Nanobody design against a Dactylosporangium sulfate transporter

Target, a sulfate transporter from Dactylosporangium (possibly a single domain): MISVDGELTVMNAAEQHERLLRALGDSPLEVGLAGVTELDTAGLQVLLLLSREAARRGVAVSFAGHSPAVLDVLELVGLSPSLEVDS

Starting nanobody, numbered sequentially like the target: EVQLVESGGGLVQPGGSLRLSCAASGRIILIYAMGWYRQAPGKGRELVAGILVLFRVTGYADSVKGRFTISRDNAKNTLYLQMNSLRPEDTAVYYCAFNGLTEDDGDLVDFDYWGQGTLVTVSS

A model of the two together, with the target as the first chain:
Amino acid sequence: MISVDGELTVMNAAEQHERLLRALGDSPLEVGLAGVTELDTAGLQVLLLLSREAARRGVAVSFAGHSPAVLDVLELVGLSPSLEVDS
Amino acid sequence: EVQLVESGGGLVQPGGSLRLSCAASGRIILIYAMGWYRQAPGKGRELVAGILVLFRVTGYADSVKGRFTISRDNAKNTLYLQMNSLRPEDTAVYYCAFNGLTEDDGDLVDFDYWGQGTLVTVSS
Repeated sequence: MISVDGELTVMNAAEQHERLLRALGDSPLEVGLAGVTELDTAGLQVLLLLSREAARRGVAVSFAGHSPAVLDVLELVGLSPSLEVDS
Repeated sequence: EVQLVESGGGLVQPGGSLRLSCAASGRIILIYAMGWYRQAPGKGRELVAGILVLFRVTGYADSVKGRFTISRDNAKNTLYLQMNSLRPEDTAVYYCAFNGLTEDDGDLVDFDYWGQGTLVTVSS
């Protein structure tokens, strides 16, 4: 499991993307988002690009531990979010 | 190609219920998001409910929250919308949409596919 803490924004998107790509190996990767304090559309693109590269390699990526900042951005797309608990 | 087929629409009295289904077929590599949209006559298409599969988050438009429930069957790539306490203003054509990755000739390709729509009429 690798965590993203603090900003995930246009200001550090390239750095965070490179860091997450280096953590992507042959085993499933879980990315913790509970420590994310700011998130913008560039940050969301980092997460989608990581998922796309993992799919290219045939490796699973999942996101867990959402913070209020992450949930606020998801709400901006027009939805009032609720967490779906996966067993 | 991925194909989406909606079903379950119809005519119902105010306060009634309907359950919409959306079945996906074809080669899907990864689903980012799934959703139900609706379009009433003379209006734009609006998002009603969605599952951000990648983030394991479900959300609803304020106008339907508490009345509608979105769900999915992971084994069948099927999306559902349970609509309760229906009102005349819920009358619209309802569309499902999936966003994700498919494979075309060995390459990963983004997709954003829509169903053809199913009519829901809520009237006395």

All structures and effects on binding here come from computational prediction, not from measurement.

Design 1. The binder with Leu30Thr and Thr58Tyr is predicted to be comparable to the template, which is the best design so far and initially the starting nanobody. In CDR1, Thr30 grazes target Ser51 as leucine does, and also brushes Ala55. Position 58 in CDR2 has no stable contact with either side chain. Binder Leu52 picks up target Leu79, but the template stays.

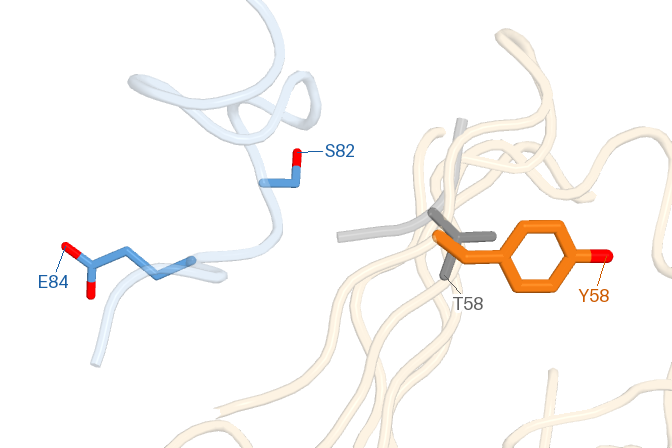
Thr58Tyr with target Ser82 and Glu84, showing the old side chain in gray, the new one in orange and target residues in blue. Only one of the repeated predictions is pictured each time, with dashes for its possible hydrogen bonds; the text follows the consensus of the predictions, so the two can differ.

Design 2. Phe55Trp with Gly59Val, both in CDR2, leaves the nanobody an equally good binder by prediction. Phe55 sits against target Leu47, Phe63 and Leu74 and hydrogen-bonds to His66 through the backbone. Tryptophan keeps all this and adds Leu44 and Leu48, suggesting that this hydrophobic pocket can take a larger ring. Val59 loses glycine's faint contact with target Leu79. As the pose shifts, binder Ala33, Tyr37 and Leu52 reach that leucine, while binder Val57 leaves target Leu74. Neither mutation is kept.

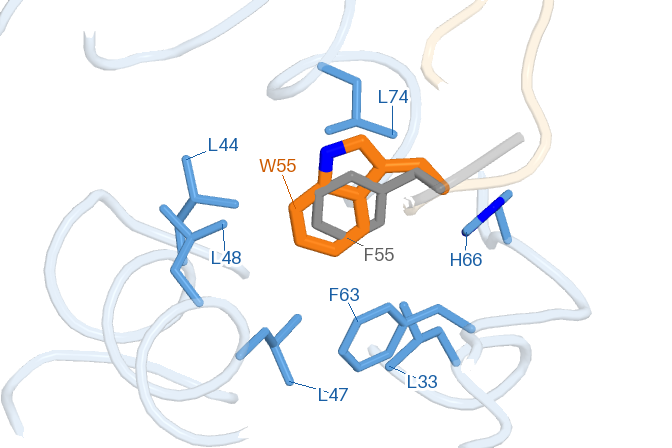
Phe55Trp with target Leu33, Leu44, Leu47, Leu48, Phe63, His66 and Leu74.

Design 3. Two mutations are made in CDR2, Leu52Tyr and Phe55Asn, and the predicted outcome is a steep decline in binding. Both original residues lie against target Leu74, and the variant cannot be placed with confidence. A small polar asparagine would fill the hydrophobic pocket poorly, although Tyr52 may share the blame. The template is unchanged.

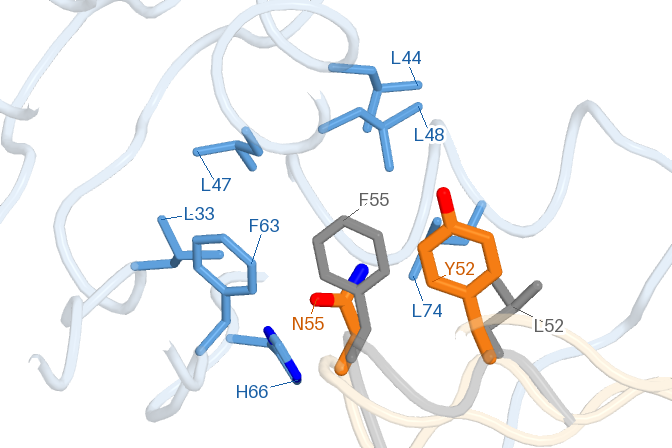
Phe55Asn and Leu52Tyr laid onto the template's pose, with target residues including Leu47, Phe63, His66 and Leu74.

Design 4. Computed for Gly59Tyr: essentially unaltered binding. Like valine before it, tyrosine gives up the faint touch on target Leu79 and finds no lasting partner. In the shifted pose, binder Leu30 and Leu52 settle against target Ser51 and Leu79 respectively, while binder Val57 loses target Leu74. These exchanges may cancel out, and the mutation is dropped.

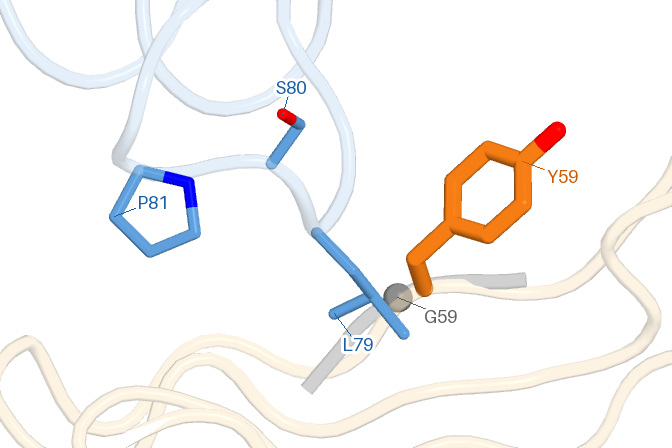
Gly59Tyr with target Leu79, Ser80 and Pro81.

Design 5. The binder with Leu52Ile is predicted to be about as strong as the template. Isoleucine keeps the contact with target Leu74 and, as the pose moves, adds Gly78 and Leu83. Touching more residues brings no clear benefit here, so the template stays.

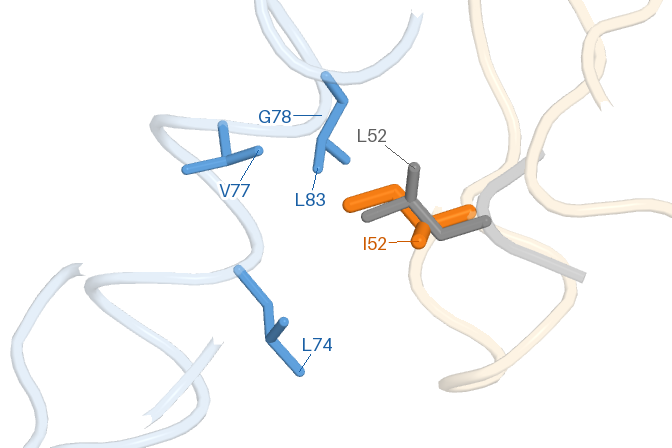
Leu52Ile with target Leu74, Val77, Gly78 and Leu83.

Design 6. Leu52Phe leaves the nanobody a stronger predicted binder. Where leucine meets only target Leu74, phenylalanine also covers Val77 and Gly78. Glycine leaves the helix surface open, which may suit a flat ring better than a branched leucine or isoleucine. The pose adjusts, bringing binder Tyr32 onto target Leu48 and binder Val57 onto target His66 and Leu71. This design becomes the template.

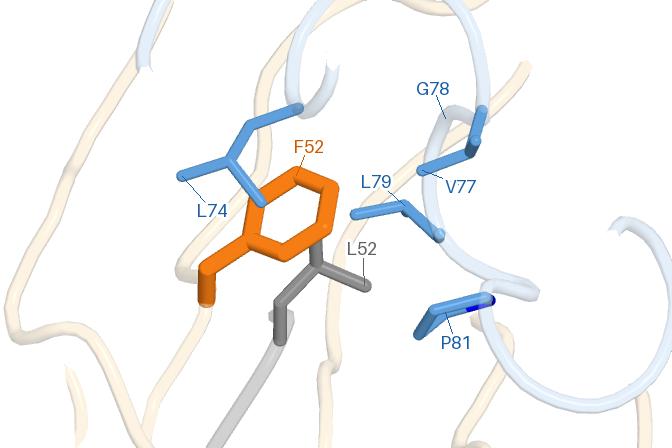
Leu52Phe with target Leu74, Val77, Gly78, Leu79 and Pro81.

Design 7. The binder receives Phe55Leu and Asp110Thr, and the computed outcome is a large drop in binding. In the template, the pocket around Phe55 now includes target Leu33 and Leu44, and Asp110 in CDR3 forms a salt bridge with target Arg52. The variant has no reliable pose. Leucine may underfill the pocket, and threonine cannot supply the charge, but the two effects cannot be separated. Both mutations are discarded.

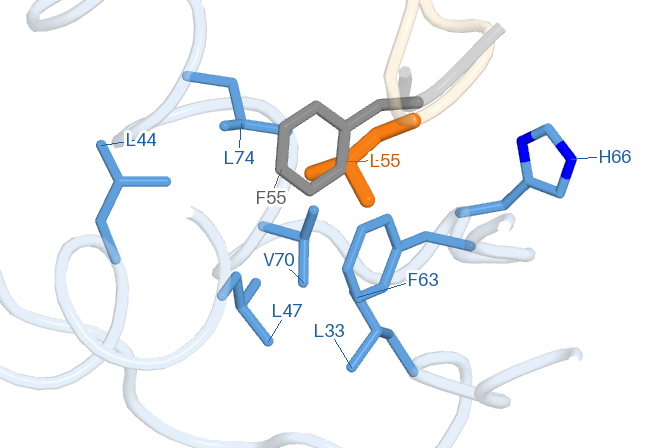
Phe55Leu with target residues including Leu33, Leu44, Leu47, Phe63, His66 and Leu74.

Design 8. Computed for Leu30Phe with Leu101Ile: much weaker binding. In the template, Leu30 only skims target Ser51, while Leu101 in CDR3 rests against target Arg52. No confident arrangement emerges for the variant, so its contacts cannot explain the loss. Added bulk at 30 or branching near the backbone at 101 could disturb the fit along this helix. The template stays.

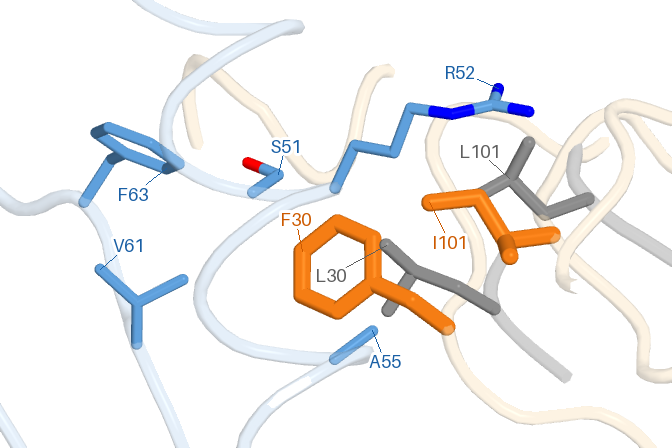
Leu101Ile and Leu30Phe with target Ser51, Arg52, Ala55, Val61 and Phe63.

Design 9. The binder with Ala33Leu is predicted to be weaker than the template. The small CDR1 alanine nestles against target Leu79, whereas leucine holds no steady contact and the pose shifts. With its present neighbours, the larger side chain apparently finds no good fit, and it is not kept.

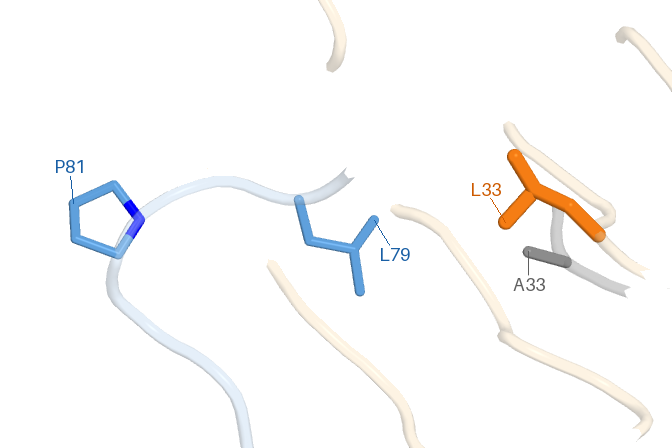
Ala33Leu with target Leu79 and Pro81.

Design 10. Leu30Phe with Leu54Phe leaves the nanobody a weaker binder in the model. Locally, contacts grow: Phe30 presses on target Ser51 and Arg52, while Phe54 in CDR2 keeps target Phe63, adds a backbone hydrogen bond to it and reaches Ser51. Binder Phe55 and Leu101 gain target Leu48, and binder Glu103 forms a salt bridge with Arg52. However, binder Leu101 leaves Arg52, and binder Leu108 loses both its backbone hydrogen bond to Arg52 and its contact with target Ala55. This disruption of CDR3 may outweigh the gains. The template stays.

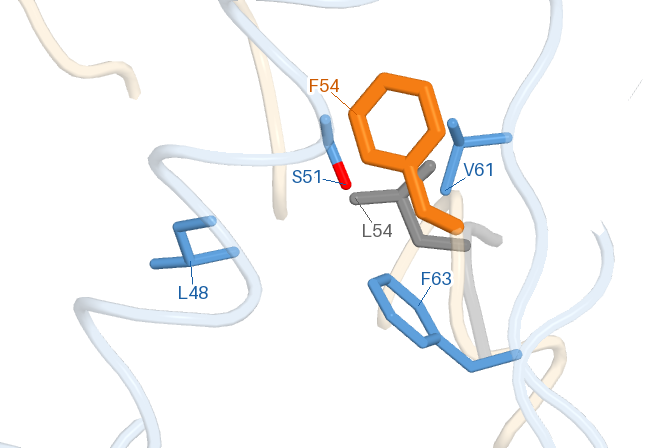
Leu54Phe with target Leu48, Ser51, Val61 and Phe63.

Design 11. Two mutations are made in CDR1, Tyr32Phe and Gly35Tyr, and the predicted outcome is a decline in binding. Tyr32's contact with target Leu48 disappears, as does Gly35's light touch on target Leu79, and neither replacement engages steadily. Framework Leu47 gains target Gly78, but binder Leu108 again loses its hydrogen bond to target Arg52. Either the missing hydroxyl or the added bulk could be responsible, and neither mutation is kept.

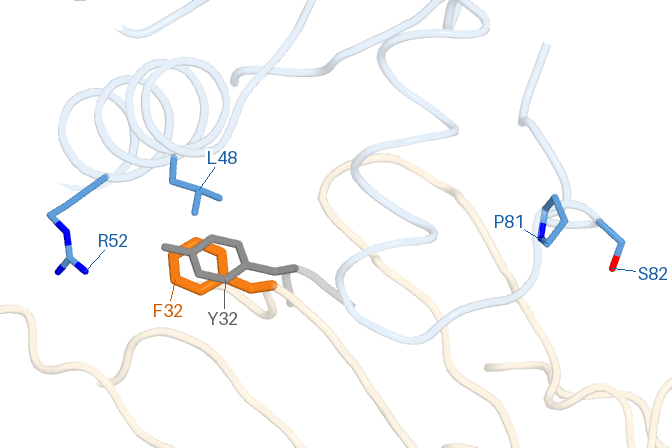
Tyr32Phe with target Leu48, Arg52, Pro81 and Ser82.

Design 12. Computed for Ala33Leu with Gly50Val: tighter binding. The pose shifts, and binder Leu33 trades alanine's contact with target Leu79 for Pro81 and Leu83, both nonpolar loop residues. Binder Tyr32 also reaches Leu83, while framework Tyr37 meets Pro81 and hydrogen-bonds to the backbone of target Gly78. Val50 in CDR2 has no steady contact, whereas glycine grazes Leu79. Since Ala33Leu alone scores worse, valine probably helps indirectly by changing how the binder sits, though it is not tested alone. The pair enters the template.

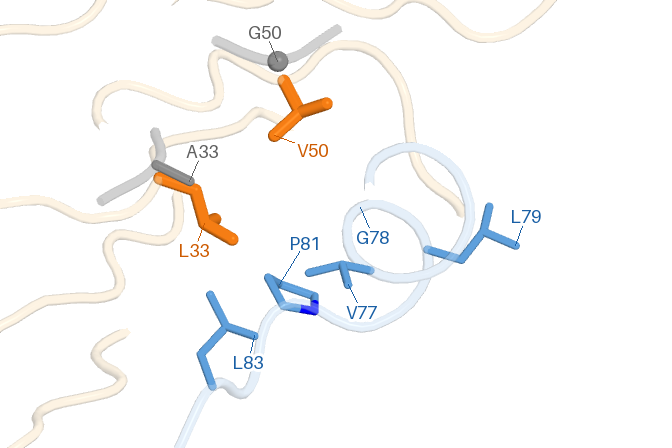
Ala33Leu and Gly50Val with target Val77, Gly78, Leu79, Pro81 and Leu83.

Design 13. The binder with Leu108Tyr is predicted to match the template. This CDR3 residue still lies on target Ala55 and Arg56 but gives up its packing and backbone hydrogen bond with Arg52. The broader ring may compensate for that loss. The mutation is not adopted.

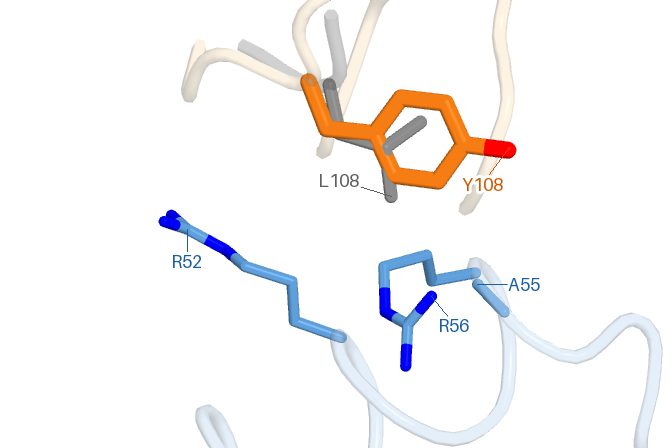
Leu108Tyr with target Arg52, Ala55 and Arg56.

Design 14. Ile29Leu with Phe55Tyr leaves the nanobody a far weaker predicted binder, with no dependable pose. Ile29 in CDR1 only brushes target Ala55, whereas Phe55 is surrounded by target Leu33, Leu44, Leu47, Phe63, His66 and Leu74. Burying a hydroxyl in that largely nonpolar pocket is the likelier problem, since the larger tryptophan is tolerated, but the pairing leaves this unproven. The template stays.

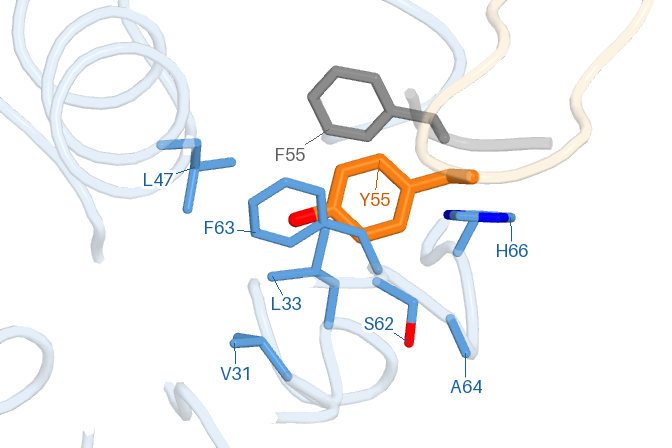
Phe55Tyr laid onto the template's pose, with target residues including Val31, Leu33, Leu47, Phe63 and His66.

Design 15. The mutation Arg56His is made in the binder's CDR2, and the modelled outcome is a decline in binding. Arginine skims target Ser62, and histidine skims both Ser62 and Phe63, which does little to explain the result. The visible loss is in CDR3, where Asn99 no longer touches target Leu83 or hydrogen-bonds to its backbone. Arginine is retained.

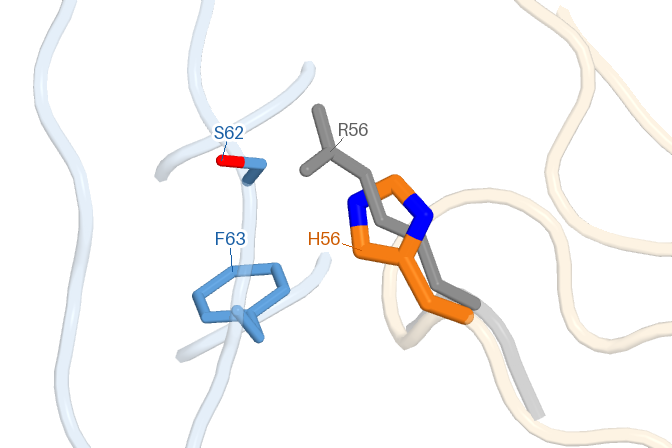
Binder Arg56His with target Ser62 and Phe63.

Design 16. Computed for Leu108Tyr with Asp112Leu: tighter binding. Tyr108 again keeps target Ala55 and Arg56 and lets go of Arg52. Also in CDR3, Asp112 only grazes target Pro81 and Ser82, whereas leucine sits firmly against Pro81, plausibly a better partner for the nonpolar ring than a carboxylate. Because Leu108Tyr alone is neutral, the gain points to Asp112Leu, at least alongside Tyr108. Both mutations are kept.

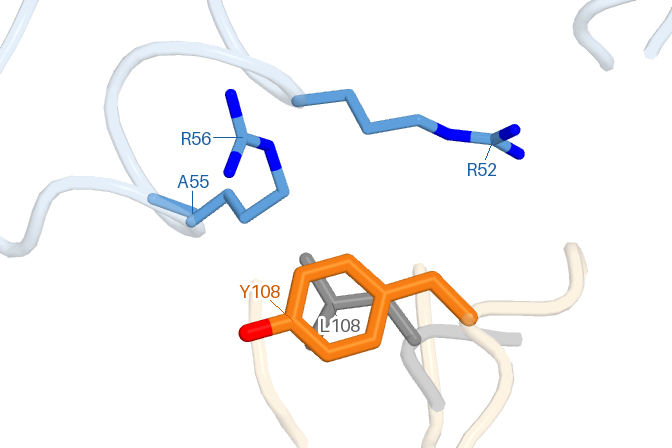
Leu108Tyr with target Arg52, Ala55 and Arg56.

The best design overall is design 16, which carries Ala33Leu, Gly50Val, Leu52Phe, Leu108Tyr and Asp112Leu. It has a confidently modelled interface and is predicted to bind far better than the starting nanobody.

Final sequence: EVQLVESGGGLVQPGGSLRLSCAASGRIILIYLMGWYRQAPGKGRELVAVIFVLFRVTGYADSVKGRFTISRDNAKNTLYLQMNSLRPEDTAVYYCAFNGLTEDDGDYVDFLYWGQGTLVTVSS

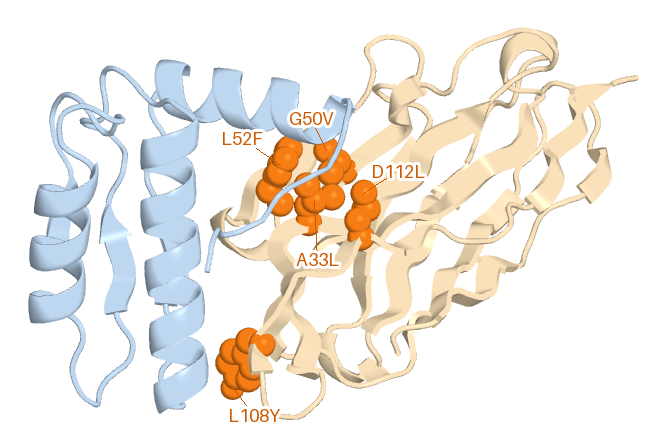
The whole final complex, with the target in pale blue, the binder in pale orange and side chains that differ from the start as orange spheres.

Against this target, the predictions favor a hydrophobic CDR2. Binder position 55 suits phenylalanine, or possibly tryptophan, in the pocket around target Leu47, Phe63 and Leu74, flanked by binder Leu54 and Val57. Position 52 suits phenylalanine over target Leu74, Val77 and Gly78. Around target Pro81, the models prefer leucine at binder 112 and at 33, the latter only with Val50. Polar anchors complete the interface: binder Asp110 pairs with target Arg52, and binder Tyr37 and Asn99 hydrogen-bond to the backbone of target Gly78 and Leu83 respectively. Binder Leu101 and a leucine or tyrosine at 108 cover the helix from target Arg52 to Arg56.

The predictions argue against histidine at binder 56 and, on evidence from paired mutations only, against asparagine, leucine or tyrosine at 55 and phenylalanine at 30. Larger side chains at 58 and 59 show no benefit, and extra contacts alone do not reliably improve predicted binding.